# Designing a minibinder against Desulfosporosinus pyruvate kinase

The target is pyruvate kinase from Desulfosporosinus, possibly just one domain of it.

Target sequence: MAIIIDRFEGDFAVVEINGQAKKDISKTDIPVTAKEGDVIKFVNGMYEIDVEETKRIKDEVEKMMRDLWR

Starting binder sequence: DPDMDRLLREMLRLANIFQREVIKKNAPEETRQKVRQIFRKIEKLKRESAVAQEIIENDPEGREAALRSLIILKMVAKLTIKLIEKLIREVQ

Co-folded model of the target and the binder:
Amino acid sequence: MAIIIDRFEGDFAVVEINGQAKKDISKTDIPVTAKEGDVIKFVNGMYEIDVEETKRIKDEVEKMMRDLWR
Amino acid sequence: DPDMDRLLREMLRLANIFQREVIKKNAPEETRQKVRQIFRKIEKLKRESAVAQEIIENDPEGREAALRSLIILKMVAKLTIKLIEKLIREVQ
């Protein structure tokens, strides 16, 4: 289940679930360090940053950007 | 996917603005080549997103990988939008 922060609007983070559905999550329910493009996971009633998956996705995005602009 | 369609339309809108500014300002050849590159890249992103969407709709075995590809393509589109906005500001 991939939950990715799309953007922030006011008191909410707009997240995308499995690449399809959008949902609003209160900023108070996510870590204060969360940024656009971070993957989050719901663990024990709380959202946490999935650091490993965030890095994997960002690395793939960087590779594609390099390939596009070569 | 309506989110990807919106991003593609925004990229095209900005690419057209950039092209108009490049012509208006008589920008150097290097910058004119960037206009051509941007339109080619947008078309490539459009084609790749269409392939991913077709797999999502029609291929259960490829669906998860195609969903991941679409996520990555949307992030690439957002970065490309920011790049085009920067290029517009630089030529203005």

All structures and changes in binding described here are computed predictions, not measurements.

## The hydrophobic core and its charged rim

The first variant changes K to M at position 44 and M to L at position 75. In the starting binder, K44 on helix 2 lies against target L68, while M75 on helix 3 touches target I4, G37, I57 and V61. Predicted binding is about the same, so the starting design remains the current lead. M44 still meets target L68, but L75 reaches only V61. Both replacements may preserve enough nonpolar contact to make the reduced reach tolerable.

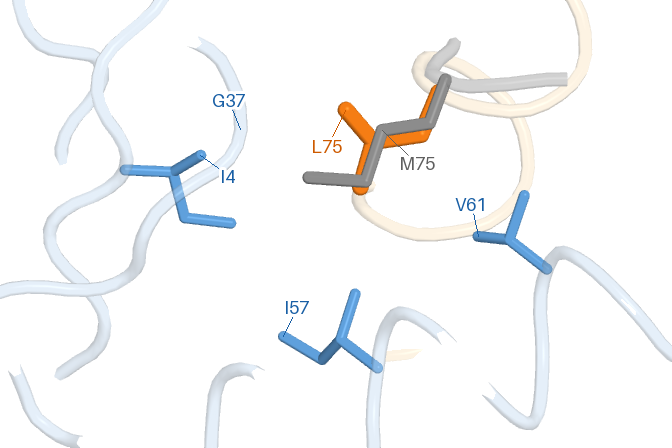
M to L at binder position 75, with the old side chain in gray, the new one in orange and target I4, G37, I57 and V61 in blue. Each close-up shows one of several predicted models, with close polar atoms joined by dashes; the text follows the consensus of the predictions, so the two can differ.

The next edits are E to K at position 48, on helix 2, and T to V at position 80, on helix 3. E48 grazes target M64, and T80 grazes target M65 and W69. The variant ranks higher and becomes the current lead, carrying both edits forward. K48 has no steady partner, and V80 only brushes target M65, L68 and W69, but binder R68 and I72 gain packing against target E60 and I57, respectively. Removing a negative charge near an acidic target helix may help, as may placing valine beside nonpolar residues, though the effects cannot be separated.

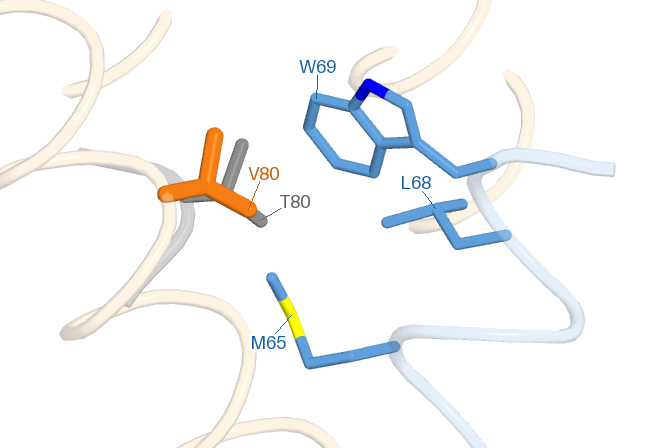
T to V at binder position 80, beside target M65, L68 and W69.

D to F at position 3 comes with K to R at position 44. D3, on helix 1, forms a salt bridge with target K22 while sitting near the like charges of D6 and E16, and K44 rests on target L68. Predicted binding is weaker, and the edits are dropped. F3 hardly reaches the target, while R44 adds hydrogen bonds to the backbone of target D67 and L68. The lost salt bridge, along with binder D1 now lying near target E16, may outweigh those bonds.

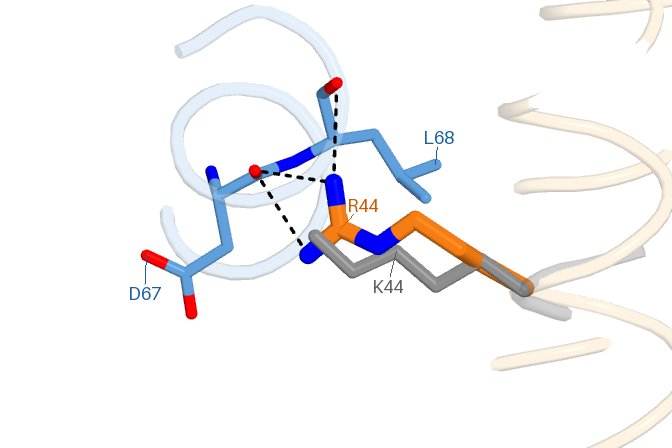
K to R at binder position 44, with target D67 and L68.

On helix 3, R to I at position 68 is paired with K to Y at position 78. R68 forms salt bridges with target E53 and E60, and K78 forms one with target D6. The pair is predicted to destabilize the complex greatly and is not kept. I68 only skims target E53, Y78 finds no lasting contact, and binder I72 and V76 lose some packing. Taking two positive charges away from acidic partners probably accounts for much of the loss.

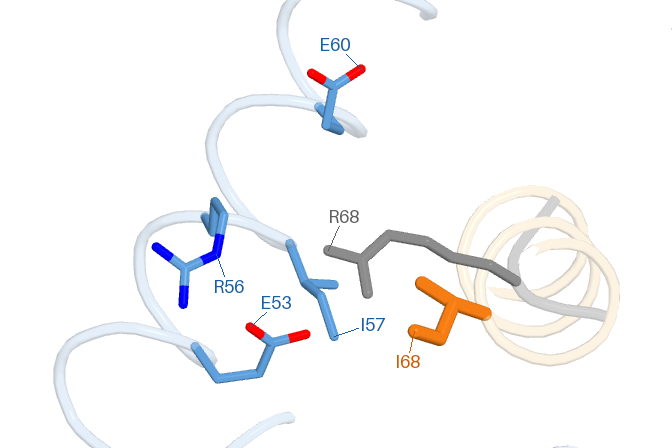
R to I at binder position 68, with target E53, R56, I57 and E60.

## Around target M64 and M65

Another variant changes L to M at position 73 and L to V at position 79. These helix 3 leucines touch target M64 and M65, respectively. It ranks about level with the current lead, which stays. Each new residue keeps the same partner, suggesting that both sites accept a modest change in nonpolar shape.

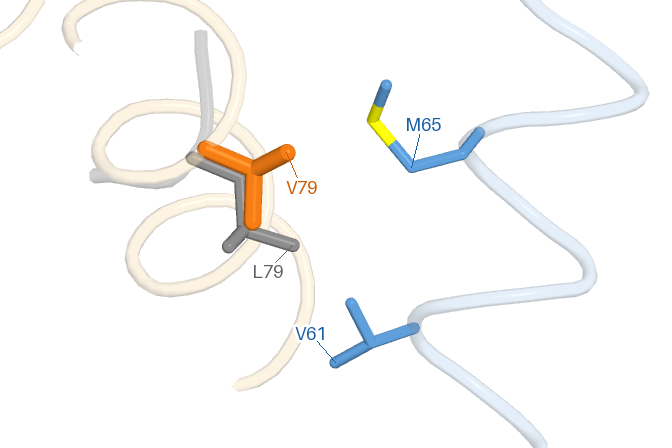
L to V at binder position 79, near target V61 and M65.

I to L at position 38 is combined with L to Y at position 73. I38, on helix 2, lightly touches target W69, and L73 sits against target M64. The combination underperforms in silico and is set aside. L38 packs against target W69 and Y73 against M64, but binder L45, R68 and I72 each lose a packing contact. The cost may lie in these disturbed neighbors, and it cannot be assigned to either edit alone.

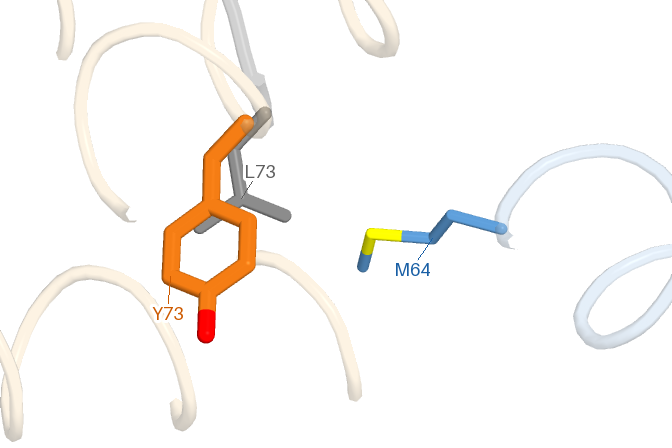
L to Y at binder position 73, beside target M64.

The following variant makes two adjacent edits, I to Y at position 72 and L to W at position 73. I72 nestles among target I57, E60, V61 and M64, and L73 shares M64. Predicted binding is essentially unchanged, and neither edit is adopted. Both rings retain the old partners, and Y72 adds a hydrogen bond to target R56, while binder R68 loses its salt bridges. The gains and losses may roughly cancel.

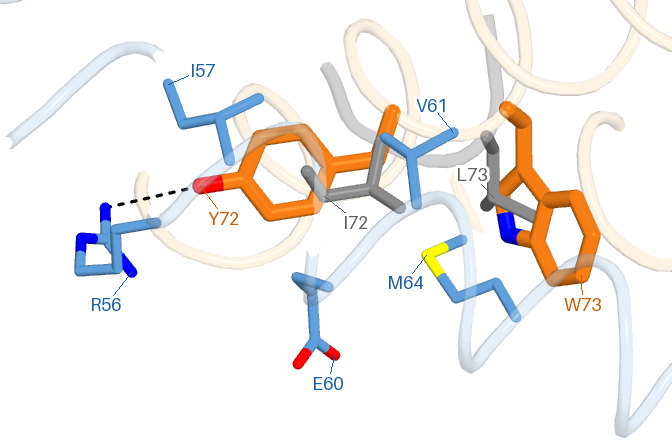
I to Y at binder position 72 and L to W at position 73, with target R56, I57, E60, V61 and M64.

## The target's strands and neighboring helical face

I to F at position 56 accompanies I to R at position 71. I56, on helix 2, just reaches target Q20, and I71, on helix 3, lies over target I4 and G19. This variant ranks lower, so the current lead holds. F56 makes fuller contact with target Q20, while R71 keeps target I4 but loses G19. A charged side chain may be a poor match for this small nonpolar patch.

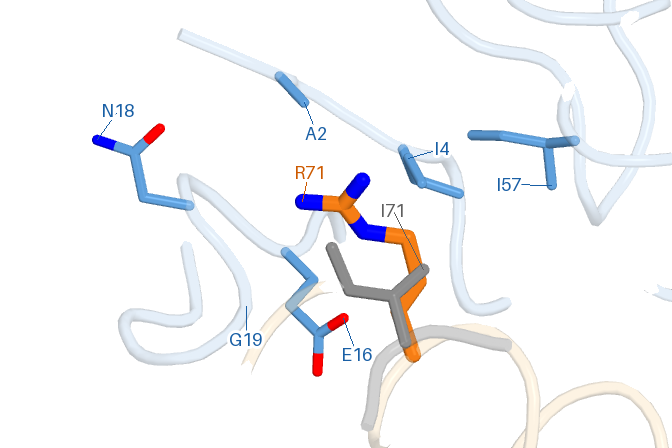
I to R at binder position 71, with target residues including I4, E16, N18 and G19.

Next come K to V at position 41 and K to S at position 74. K41, on helix 2, lies along target L68 and W69 and hydrogen bonds to the L68 backbone. K74, on helix 3, forms a salt bridge with target E16 and a hydrogen bond to the G19 backbone. The ranking hardly moves, and the current lead is retained. V41 preserves the packing, whereas S74 only brushes target E16. Compensation may come from binder K44, which takes over the bond to target L68, and binder Q37, which now meets target W69.

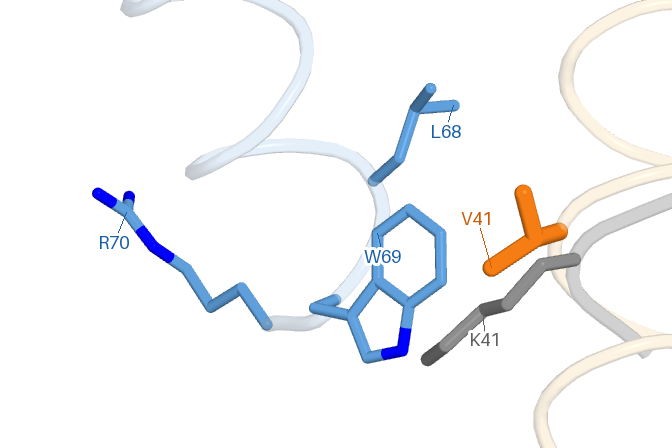
K to V at binder position 41, with target L68, W69 and R70.

L to R at position 45 is tried with I to L at position 72. L45, on helix 2, touches target L68, and I72 contacts target I57, E60, V61 and M64. Predicted binding is far weaker, and both edits are discarded. The model cannot place the binder reliably, so there are no new contacts to interpret. A charge at a nonpolar contact, altered branching in the core, or both could be responsible.

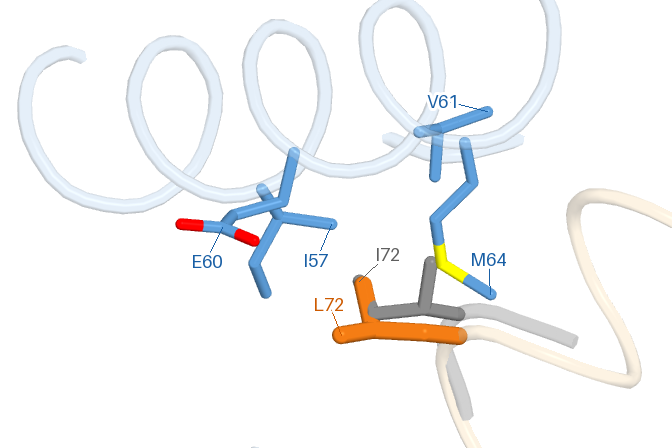
I to L at binder position 72, with target I57, E60, V61 and M64.

I to F at position 38 is paired with K to Y at position 78. I38 makes marginal contact with target W69, and K78 pairs with target D6. These edits are predicted to destabilize the complex and are left out. F38 settles against target W69, but Y78 again has no steady partner. Both variants containing Y78 lose ground, which points to the salt bridge with target D6 as useful, although neither isolates it.

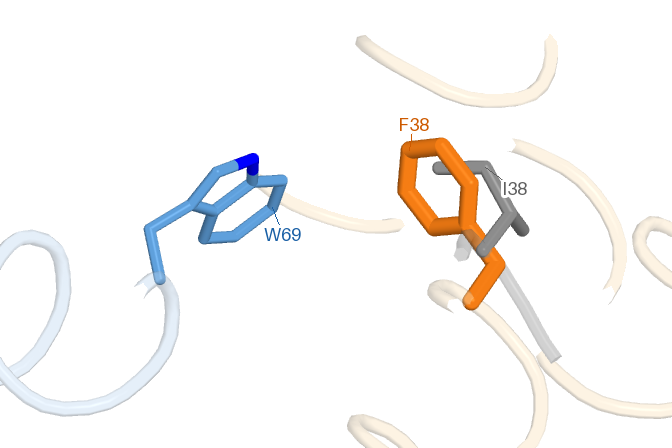
I to F at binder position 38, beside target W69.

A further variant changes M to A at position 75 and L to Y at position 79. In the current lead, M75 touches target G37, I57 and V61, and L79 touches target M65. It underperforms in silico and is not carried forward. Y79 retains target M65, but A75 scarcely reaches V61. Since leucine is tolerated at position 75, alanine may simply be too small to fill the space.

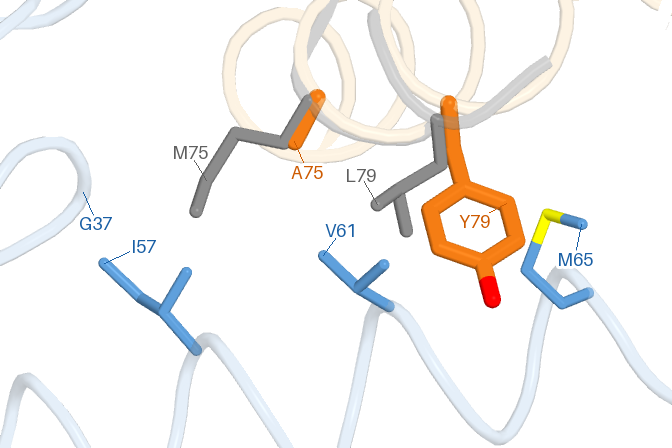
M to A at binder position 75 and L to Y at position 79, with target G37, I57, V61 and M65.

M to E at position 75 comes with V to K at position 80. M75 occupies the patch formed by target G37, I57 and V61, while V80 sits at the edge of target M65, L68 and W69. The variant ranks far lower, leaving the current lead in place. No dependable bound arrangement emerges. A likely reason is the cost of stripping water from charged groups to set them against nonpolar surfaces.

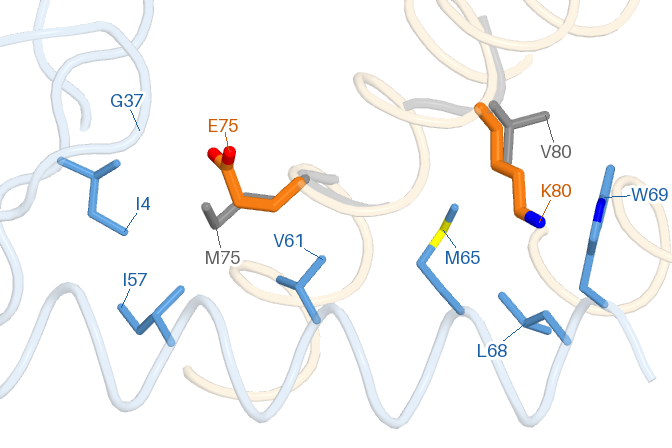
M to E at binder position 75 and V to K at position 80, with target residues including I57, V61, M65, L68 and W69.

## Along the target from E53 to W69

On helix 3, R to Q at position 63 joins L to V at position 73. R63 grazes target Q20, and L73 rests on target M64. Predicted binding stays much the same, and the current lead is unchanged. Q63 has no consistent contact, while V73 keeps target M64, which binder K48 now also touches. Neither original side chain appears essential.

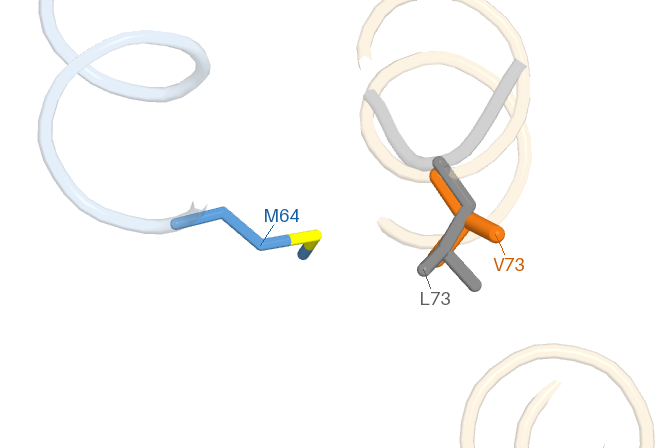
L to V at binder position 73, beside target M64.

R to S at position 68 is combined with L to F at position 79. R68 bridges to target E53 and E60, and L79 lies against target M65. Predicted binding is weaker, so the edits are dropped. F79 holds the contact with target M65, but S68 only skims target R56. The missing salt bridges are the likely cause, here with no new hydrogen bond to offset them as Y72 may have done.

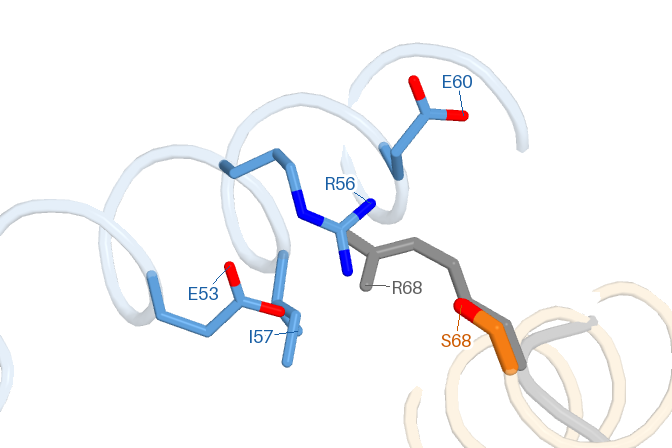
R to S at binder position 68, with target E53, R56, I57 and E60.

Another pair of edits is K to L at position 41 and L to S at position 73. K41 contacts target L68 and W69, including the hydrogen bond to the L68 backbone, and L73 contacts target M64. This variant outperforms the current lead in silico and replaces it, with both edits kept. L41 spans target M65, L68 and W69, while S73 only brushes M64. Binder K44 picks up the backbone bond, and binder Q37 and K48 pack against target W69 and M64, although binder V76 and L79 lose target M65. Leucine's reach to M65, which valine at position 41 lacks, may explain the gain, but S73 could also contribute.

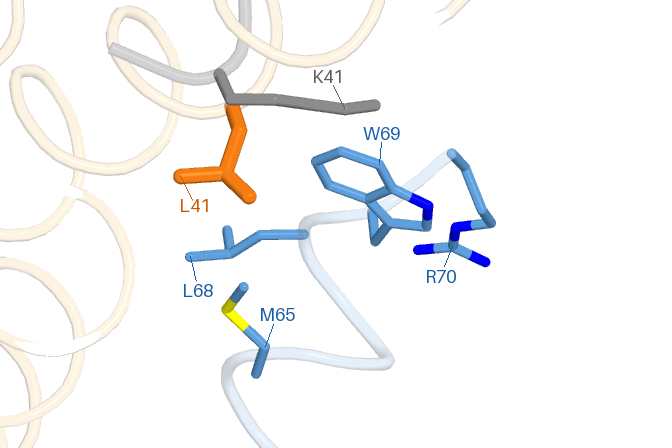
K to L at binder position 41, with target M65, L68, W69 and R70.

K to I at position 44 is tried with I to L at position 72. K44 now lies against target L68 and bonds to its backbone, near the like charge of target R70. I72 touches target I57, E60, V61 and M64. The variant ranks far lower and is not adopted. I44 keeps the packing but cannot make the hydrogen bond, and L72 retains only target E60. Both variants containing L72 fall sharply, suggesting that shape matters here beyond hydrophobicity, though each carries a second edit.

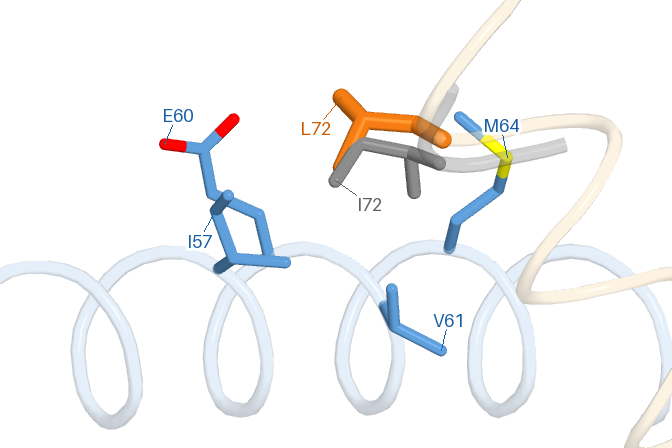
I to L at binder position 72, among target I57, E60, V61 and M64.

## The whole interface

The best design overall carries K to L at position 41, E to K at position 48, L to S at position 73 and T to V at position 80. Its predicted binding is far stronger than that of the starting design, and its interface is modelled with confidence.

Final binder sequence: DPDMDRLLREMLRLANIFQREVIKKNAPEETRQKVRQIFRLIEKLKRKSAVAQEIIENDPEGREAALRSLIISKMVAKLVIKLIEKLIREVQ

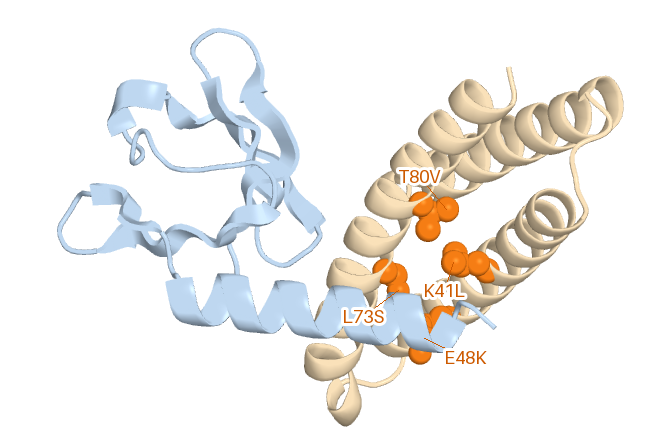
The final complex, with the target in pale blue, the binder in pale orange and side chains that differ from the start as orange spheres.

The predictions favor a nonpolar core on binder helix 3, with I72, M75 and V76 covering target I57, V61 and M64, flanked by I71 and V80. Position 72 appears to need a side chain that spans its whole patch, as isoleucine and tyrosine do, and position 75 one with the bulk of methionine or leucine. On helix 2, they favor leucine at position 41 against target M65, L68 and W69, supported by binder L45 and a backbone hydrogen bond from K44.

Around this core, the predictions favor positive residues at binder positions 68 and 78, facing target E53, E60 and D6, and an acidic residue at position 3, facing target K22. The salt bridge from binder K74 seems more dispensable, and position 73 accepts a wide range of sizes. Because the edits come in pairs, these preferences are inferences. The changes to avoid, as modelled, are charges at binder positions 45, 71, 75 and 80, alanine at 75, leucine at 72, and giving up salt bridges with nothing to compensate.